# Reading a helical binder against a bacterial DNA-repair methyltransferase

The target is a bacterial methylated-DNA–[protein]-cysteine S-methyltransferase, shown here as a sequence that may be one domain of it.

Target sequence: MAATPAGICLLRVGVAPGAEEFFRGRVPAPAFSGERVVSSGRHSLLCRTRDAVLDYLHHATPLPPIPVDTASGTPFQKEVWAALCQIPFGKTRTYSRIAAAIGRPQAARAVGHACGRNPVAIIIPCHRVIGAGGKPGGYTGGLHIKRRLLSLENPEQAPFPL

Starting binder, 89 residues: SLRLSNELVGRASRLIDKAMARPLSPEFEDRLDRVGVGFAETVYDNPGLSAAEFKAEFRAALEGVLAIEADFPGYDEVRAEVERELAAL

Structure prediction before any mutation:
């Protein structure tokens, strides 16, 4: 996890010790201990973000507002990621609905690719975007992670099968 | 304009959707997907392009589809439709 003065700029899931076992349902709580990268003296933001993400993973607590820095993205990618951030906890949207919401209704495939380029997993909720008819689409790190996050957020709705 | 970019992205996407209506090898699916996504990203990230420049990007995308060599039932229909789109530009 990394930050700039503008906010969290990088968060990857599934890289910490025990993360794979958690996302496959083998342990009740993951170790969130990935290499910490601190830029420009925002150590307190990184600690608060880590604690918020662990609380989300352990207790299904919705994340508080967390500043993100997406300056590395293209204009199109930033439009997509901003639209993803509008998907409420426990809800999902289709790729086509996201494409329509950004005024580019024919761009569902390109929306999917932008979701895969998301630099700040969980905080930018790309796991909340699914294919038509409940199909899973993709997820960086594997669909078992996406399935786990969706189950966490809405335990009464069965997510897509693996 | 956004209207023209959306129209051309729609036309390219429909051609690629037709090609993907059948099971394809992962490599062939990836090549088609990259052509369609690359075109959409190019035109959406460059809103200042002229109408002629948007059409040139669309032509390049159609030529990219024609450059993909494939042998599966129904691909000749897709090729013919791409050739009709190229002739109409």
């Amino acid at each position: 996890m990394a930050a700039t003065p503008a906010g969290i700029c990088l968060l990857r899931v599934g890289v910490a010790p025990g993360a794979e076992e958690f996302f496959r349902g083998r342990v009740p709580a993951p170790a969130f201990s990935g290499e910490r990268v601190v830029s420009s003296g925002r150590h307190s933001l990184l600690c608060r973000t880590r604690d918020a993400v662990l609380d989300y993973l352990h207790h299904a607590t919705p994340l508080p507002p967390i500043p993100v820095d997406t300056a590395s993205g293209t204009p199109f990618q930033k439009e997509v990621w901003a639209a993803l951030c509008q998907i409420p906890f426990g809800k999902t949207r289709t790729y086509s609905r996201i494409a329509a919401a950004i005024g580019r209704p024919q761009a569902a495939r390109a929306v999917g690719h932008a979701c895969g380029r998301n630099p700040v997993a969980i905080i930018i909720p790309c796991h909340r975007v699914i294919g038509a008819g409940g199909k899973p689409g993709g997820y960086t790190g594997g669909l078992h992670i996406k399935r786990r996050l969706l189950s966490l957020e809405n335990p009464e709705q069965a997510p897509f099968p693996l | 304009s956004l209207r023209l970019s959306n129209e051309l992205v729609g036309r390219a996407s429909r051609l690629i959707d037709k090609a993907m209506a059948r099971p394809l090898s992962p490599e062939f699916e990836d090549r088609l997907d990259r052509v369609g996504v690359g075109f959409a990203e190019t035109v959406y990230d460059n809103p200042g392009l002229s109408a002629a420049e948007f059409k040139a990007e669309f032509r390049a995308a159609l030529e990219g589809v024609l450059a993909i060599e494939a042998d599966f039932p129904g691909y000749d229909e897709v090729r013919a439709e791409v050739e009709r789109e190229l002739a109409a530009l």

Every structure and every outcome below is computed by a model; no experiment has tested any of them.

## 1. Asparagine in place of Asp17, glutamate in place of Asp45

The baseline is the starting binder. Its Asp17, on the first helix, forms a salt bridge with the target's Arg109. Its Asp45, on the second helix, hydrogen-bonds to the backbone of the target's Phe76. This mutant changes both.

If you make these two replacements in the binder, predicted binding to the target goes down by a wide margin. The model finds no reliable pose, so there are no new contacts to read. Asparagine carries no charge and cannot keep the salt bridge, which may contribute, but the pair cannot be separated. The baseline stays.

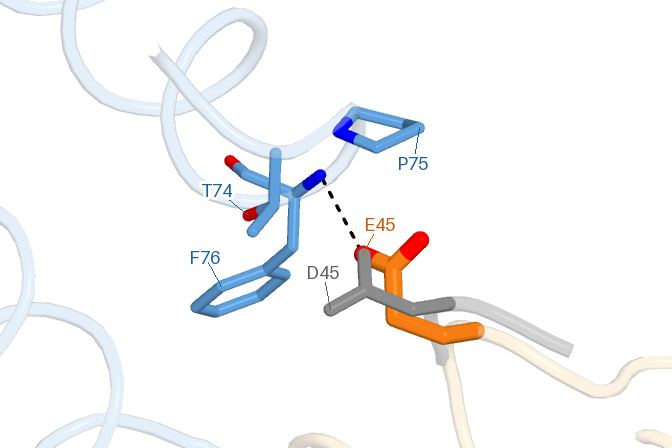
Glutamate in place of the binder's Asp45 (old side chain gray, new one orange), near Thr74, Pro75 and Phe76 of the target (blue). These views use one predicted model apiece and draw its polar contacts as dashes; the discussion ignores those that don't recur across predictions.

## 2. Lysine in place of Met20

Met20 sits on the binder's first helix and only grazes the target's Arg109. The replacement is long and positively charged.

Predicted binding to the target after lysine replaces Met20: unchanged, tentatively. Lys20 lies near Arg109, a like charge, while the binder's Ile16 now packs against that same arginine. The new packing may offset the repulsion. The baseline is kept.

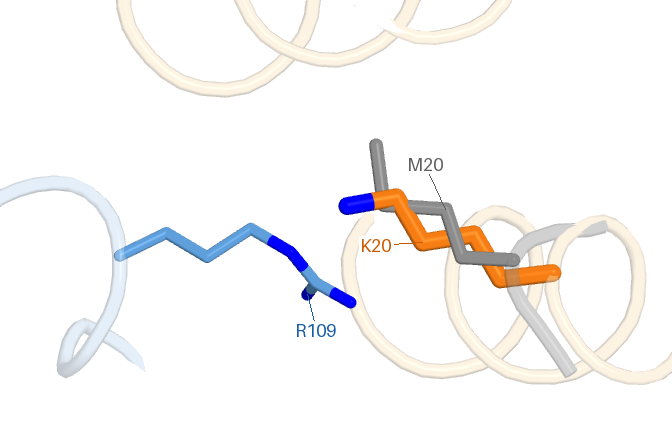
Lysine in place of the binder's Met20, beside the target's Arg109.

## 3. Serine in place of Arg14, glutamine in place of Met20

Both residues are on the binder's first helix and make only slight contact: Arg14 with the target's Gln106, Met20 with its Arg109.

In terms of predicted binding, this double mutant is a step backward from the baseline. Ser14 has no lasting contact with the target. Gln20 gains a hydrogen bond to Arg109, and the binder's Ile16 packs there too. The gains at Arg109 do not explain the loss; the short Ser14 may be part of it, but the two replacements were made together. The baseline does not move.

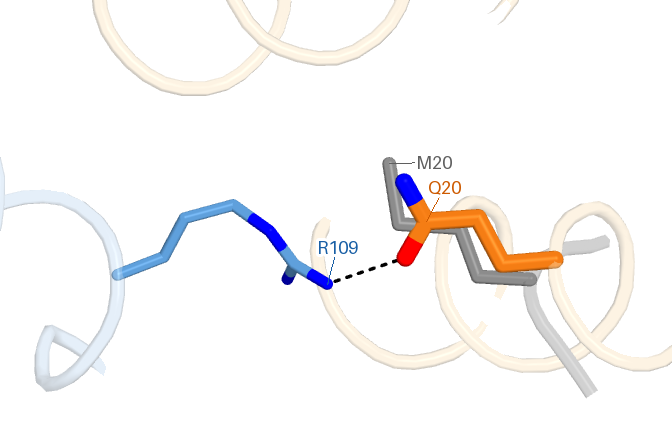
Glutamine in place of the binder's Met20, with the target's Arg109.

## 4. Serine in place of Met20

Here position 20 changes alone. The baseline methionine still has its light contact with the target's Arg109, and serine is much shorter.

If you make this replacement in the binder, predicted binding to the target goes down sharply. No trustworthy pose emerges. Lysine at this position held level, so a likely factor is the loss of a long side chain. The mutant is set aside.

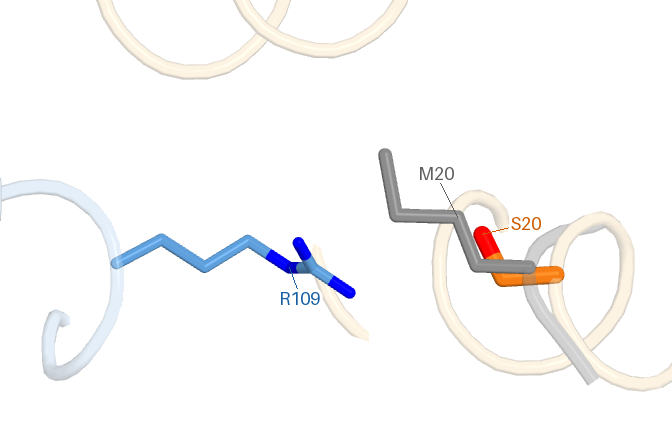
Serine in place of the binder's Met20, with the target's Arg109.

## 5. Aspartate in place of Ser13, isoleucine in place of Val35

Ser13, on the binder's first helix, uses its side chain to hydrogen-bond to the backbone of the target's Gln106. Val35, on the second helix, has no lasting contact with the target.

Predicted binding to the target after these two replacements: reduced, tentatively. The modelled complex is too uncertain to show what Asp13 does. Aspartate brings a larger, charged group to the place of a small neutral one, a plausible source of trouble, though Ile35 may share in it. The baseline remains.

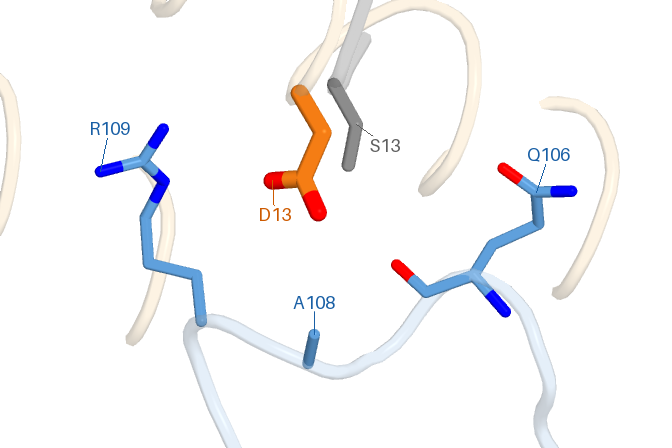
Aspartate in place of the binder's Ser13, near Gln106, Ala108 and Arg109 of the target.

## 6. Methionine in place of Leu2, isoleucine in place of Tyr44

Leu2, on the binder's first helix, lightly touches the target's Gly103 and Arg104. Tyr44, on the second helix, packs against the target's Phe76, Arg104 and Ala107.

In terms of predicted binding, this pair is a step backward from the baseline. The new contacts cannot be read with confidence. Isoleucine is greasy but has no aromatic ring to set against Phe76, which may matter; Met2 cannot be ruled out as a cause. The baseline carries on unchanged.

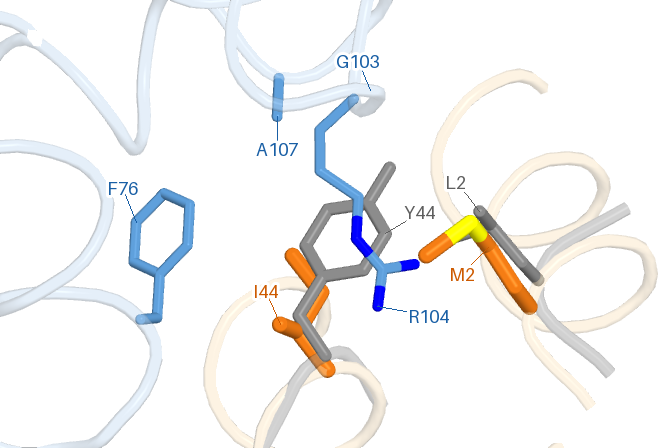
Isoleucine in place of Tyr44 and methionine in place of Leu2 on the binder, near Phe76, Gly103, Arg104 and Ala107 of the target.

## 7. Tryptophan in place of Ala40

Ala40 is on the binder's second helix, where its small side chain just meets the target's Ala110. Tryptophan is the largest side chain available.

If you make this replacement in the binder, predicted binding to the target falls a long way. The model no longer places the binder dependably. The likely reason is bulk: a spot that holds alanine may have no room for an indole. The mutant is dropped.

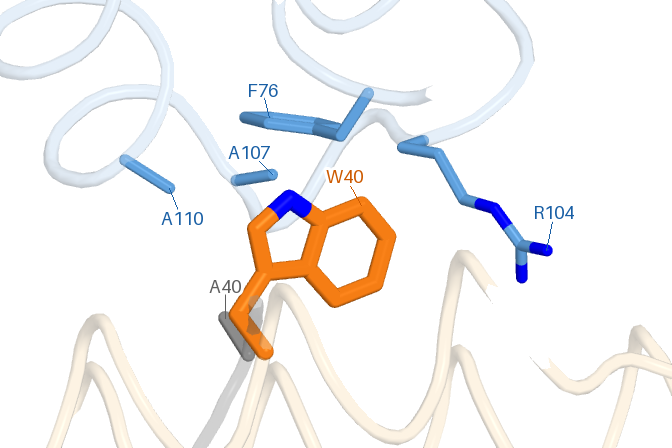
Tryptophan in place of the binder's Ala40, near Phe76, Arg104, Ala107 and Ala110 of the target.

## 8. Asparagine in place of Asp45

Asp45 returns, this time alone. In the baseline its side chain hydrogen-bonds to the backbone of the target's Phe76. Asparagine is nearly the same size but neutral.

Predicted binding to the target after this replacement: improved, tentatively. Asn45 keeps the hydrogen bond to Phe76's backbone and also packs against the target's Thr74. A neutral polar group probably suits this spot better than a charged one. This mutant becomes the baseline.

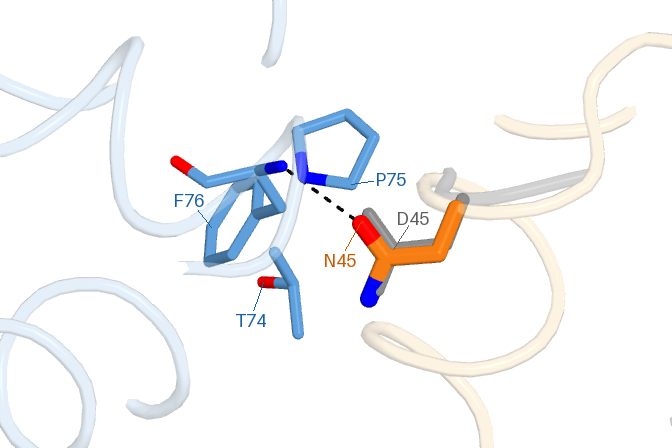
Asparagine in place of the binder's Asp45, near Thr74, Pro75 and Phe76 of the target.

## 9. Leucine in place of Arg22, glutamate in place of Gly36

Arg22 lies in a loop of the binder and Gly36 on its second helix. Neither has a lasting contact with the target.

In terms of predicted binding, this double mutant is an improvement over the baseline. Leu22 still touches nothing steadily. Glu36 packs against the target's Arg109 and forms a salt bridge with it, while the binder's Asp33 gives up its own salt bridge to that arginine. Opposite charge at position 36 is the likelier source of the gain, though Leu22 was not tested apart. Both replacements are carried forward.

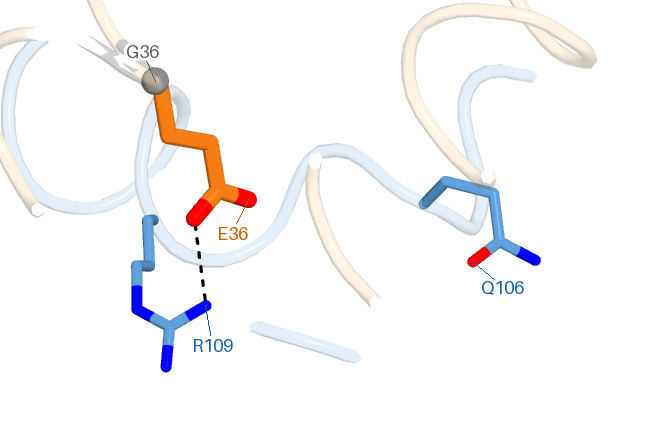
Glutamate in place of the binder's Gly36, near Gln106 and Arg109 of the target.

## 10. Aspartate in place of Gly10

Gly10, on the binder's first helix, brushes the target's Gln106. It has no side chain; aspartate adds one, with a charge.

If you make this replacement in the binder, predicted binding to the target drops heavily. The pose is not dependable. Added bulk where the helix runs close to the target is a reasonable suspect. The baseline keeps its glycine.

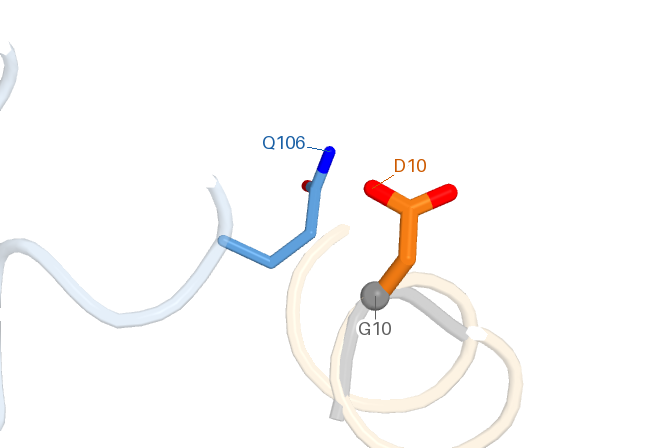
Aspartate in place of the binder's Gly10, laid onto the earlier design's pose, with the target's Gln106.

## 11. Glutamate in place of Asp33, isoleucine in place of Val37

Both residues are on the binder's second helix. Asp33 hydrogen-bonds to the target's His113 and packs against it. Val37 packs against the target's Arg109, Ala110 and His113.

Predicted binding to the target after these two replacements: improved, tentatively. Glu33 leaves His113 and makes slight contact with Arg109; Ile37 keeps all three of valine's partners. The contacts do not account for the gain, though isoleucine's extra greasy surface may help. The pair joins the baseline.

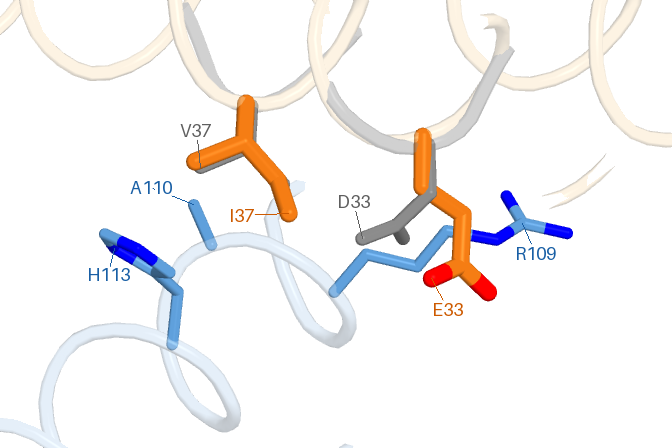
Isoleucine in place of Val37 and glutamate in place of Asp33 on the binder, near Arg109, Ala110 and His113 of the target.

## 12. Asparagine in place of Leu2, glycine in place of Asp17

Both positions are on the binder's first helix. In the current baseline Leu2 packs against the target's Arg104, and Asp17 holds its salt bridge with Arg109.

In terms of predicted binding, this pair is a long step backward from the baseline. Neither new residue keeps a steady contact with the target. Glycine has no side chain to pair with Arg109, a probable cost, but the loss at position 2 came with it. The baseline stands.

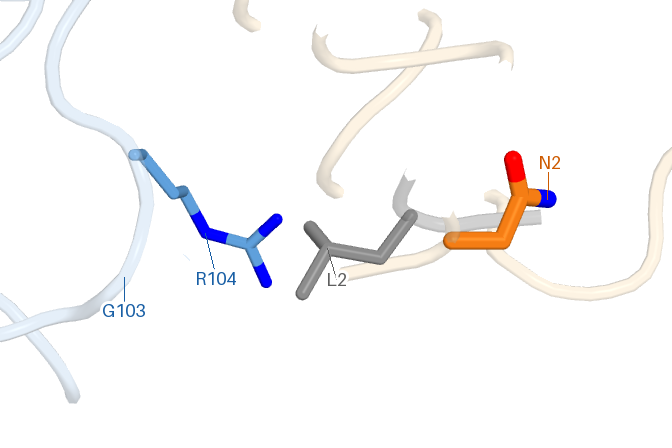
Asparagine in place of the binder's Leu2, near Gly103 and Arg104 of the target.

## 13. Methionine in place of Ile37

Ile37, on the binder's second helix, packs against the target's Arg109, Ala110 and His113. Methionine is also greasy, but longer and unbranched.

If you make this replacement in the binder, predicted binding to the target goes down steeply. No firm pose is found. Valine and isoleucine are both branched and compact, so methionine's greater flexibility may be the problem. Ile37 stays in the baseline.

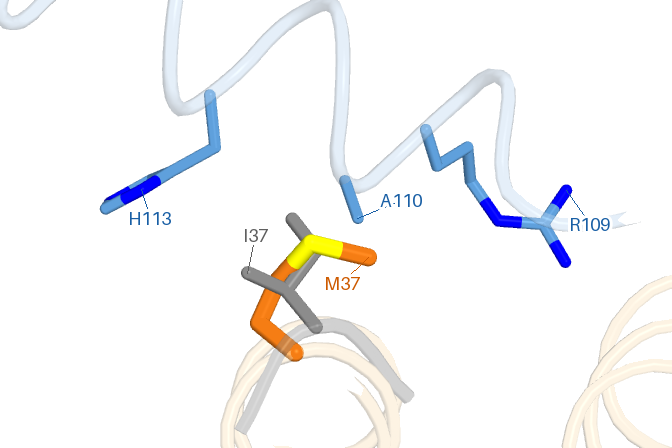
Methionine in place of the binder's Ile37, near Arg109, Ala110 and His113 of the target.

## 14. Glutamine in place of Tyr44

Tyr44 is now changed alone. On the binder's second helix, it packs against the target's Phe76, Arg104 and Ala107.

Predicted binding to the target after this replacement: greatly reduced, tentatively. The model cannot settle the complex. Glutamine, like the isoleucine tried earlier, lacks an aromatic ring, the likeliest reason. The tyrosine is retained.

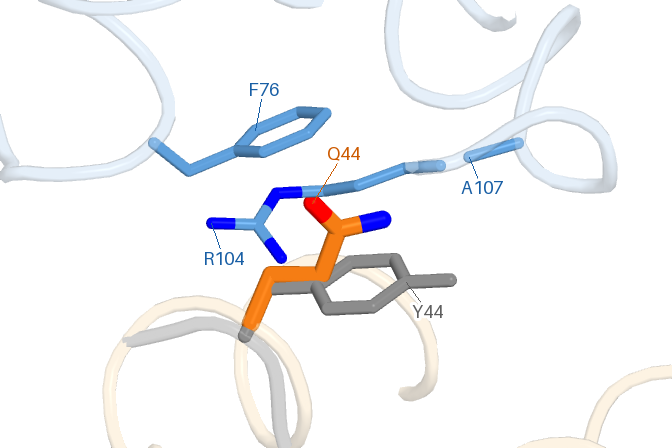
Glutamine in place of the binder's Tyr44, laid onto the earlier design's pose, near Phe76, Arg104 and Ala107 of the target.

## 15. Valine in place of Ile16

Ile16, on the binder's first helix, makes light contact with the target's Arg109. Valine is one carbon smaller.

In terms of predicted binding, this replacement is an improvement over the baseline. Val16 packs against Arg109, and the binder's Ser13 gains a hydrogen bond to the same arginine. The smaller side chain may simply fit better here. Val16 enters the baseline.

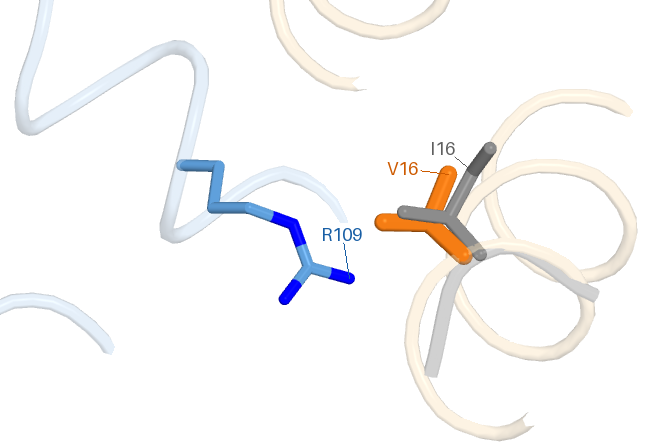
Valine in place of the binder's Ile16, with the target's Arg109.

## 16. Tryptophan in place of Glu33, leucine in place of Glu41

Both glutamates are on the binder's second helix. Glu33 packs against the target's Arg109. Glu41 packs against Phe76 and hydrogen-bonds to His113.

If you make these two replacements in the binder, predicted binding to the target goes down by a large amount. The interface is not resolved well enough to list new contacts. Leucine cannot make Glu41's hydrogen bond, which may hurt, but bulky Trp33 could be equally to blame. The baseline is unaltered.

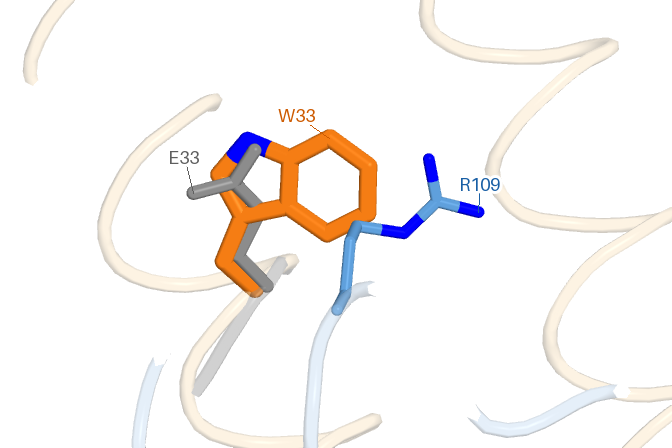
Tryptophan in place of the binder's Glu33, laid onto the earlier design's pose, with the target's Arg109.

## 17. Serine in place of Val9, glutamine in place of Asp17

On the binder's first helix, Val9 packs against the target's Gln106 and Ala107, and Asp17 forms its salt bridge with Arg109.

Predicted binding to the target after these two replacements: strongly reduced, tentatively. The modelled pose cannot be relied on. Glutamine is neutral and cannot form the salt bridge, while serine offers less greasy surface; either could matter. Both original residues stay.

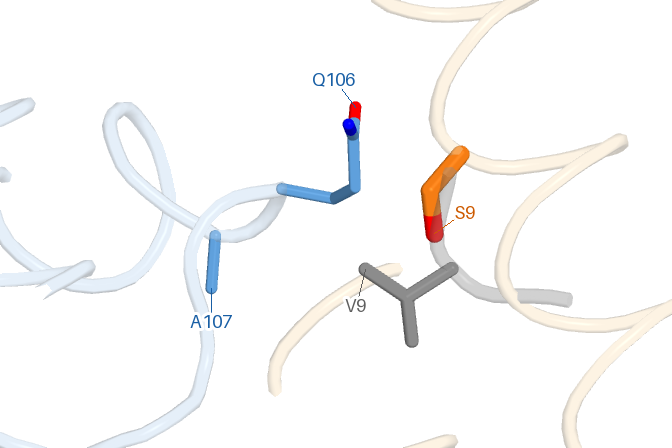
Serine in place of the binder's Val9, near Gln106 and Ala107 of the target.

## 18. Glutamate in place of Asp17, proline in place of Glu33

Asp17, on the binder's first helix, is paired with the target's Arg109. Glu33, on the second, packs against that arginine. Glutamate preserves the charge at position 17; proline is a poor fit within a helix.

In terms of predicted binding, this double mutant is far behind the baseline. The binder shifts on the target. Glu17 packs against Phe76 instead of bridging to Arg109, Pro33 packs against His113, and Ser13 loses its backbone hydrogen bond to Arg109. Proline's disruption of the helix may drive the shift, but the pair leaves this open. The baseline is unchanged.

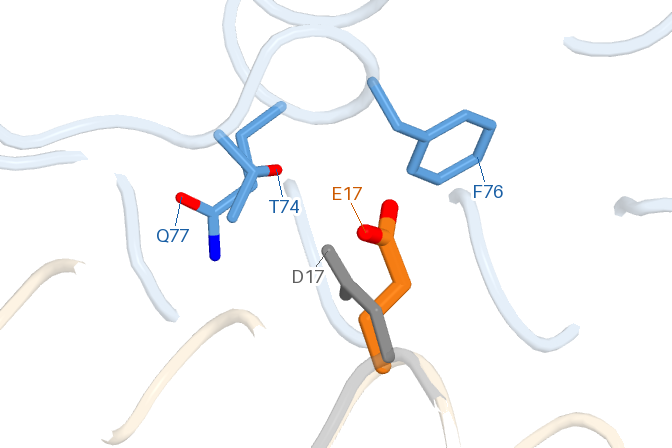
Glutamate in place of the binder's Asp17, with the old binder laid onto the new pose, near Thr74, Phe76 and Gln77 of the target.

## The final design

The best design is the mutant with Val16, built on the earlier gains: Leu22, Glu33, Glu36, Ile37 and Asn45. Its predicted binding is far better than the starting binder's, and its modelled interface is confident.

Final binder: SLRLSNELVGRASRLVDKAMALPLSPEFEDRLERVEIGFAETVYNNPGLSAAEFKAEFRAALEGVLAIEADFPGYDEVRAEVERELAAL

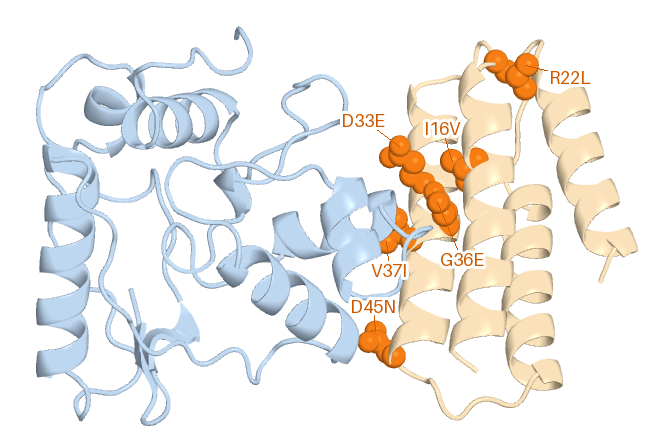
The whole final complex, target pale blue and binder pale orange, with the side chains that differ from the start as orange spheres.

## What this target wants from a binder

The predictions favor acidic side chains around the target's Arg109. Asp17 and Glu36 both bridge to it. Every mutant that lost Asp17 fell far behind, even with glutamate there, though each carried a second change. Position 33 accepts aspartate or glutamate; tryptophan and proline appear only in failing pairs.

Beside the acids, compact branched side chains are favored: Val16, and valine or isoleucine at 37, but not methionine. At position 20, lysine matches methionine, while serine alone costs a great deal.

Near Phe76, keep an aromatic ring at position 44 and a short, neutral, polar side chain at 45. Keep Gly10 and Ala40 small, since the larger replacements tried there are predicted to be very costly.

Leu2, Val9, Ser13 and Glu41 also touch the target, but were changed only in pairs, so their individual worth is unsettled. Asn6, which hydrogen-bonds to the backbone of Gly103, was never varied; keeping it is the cautious choice.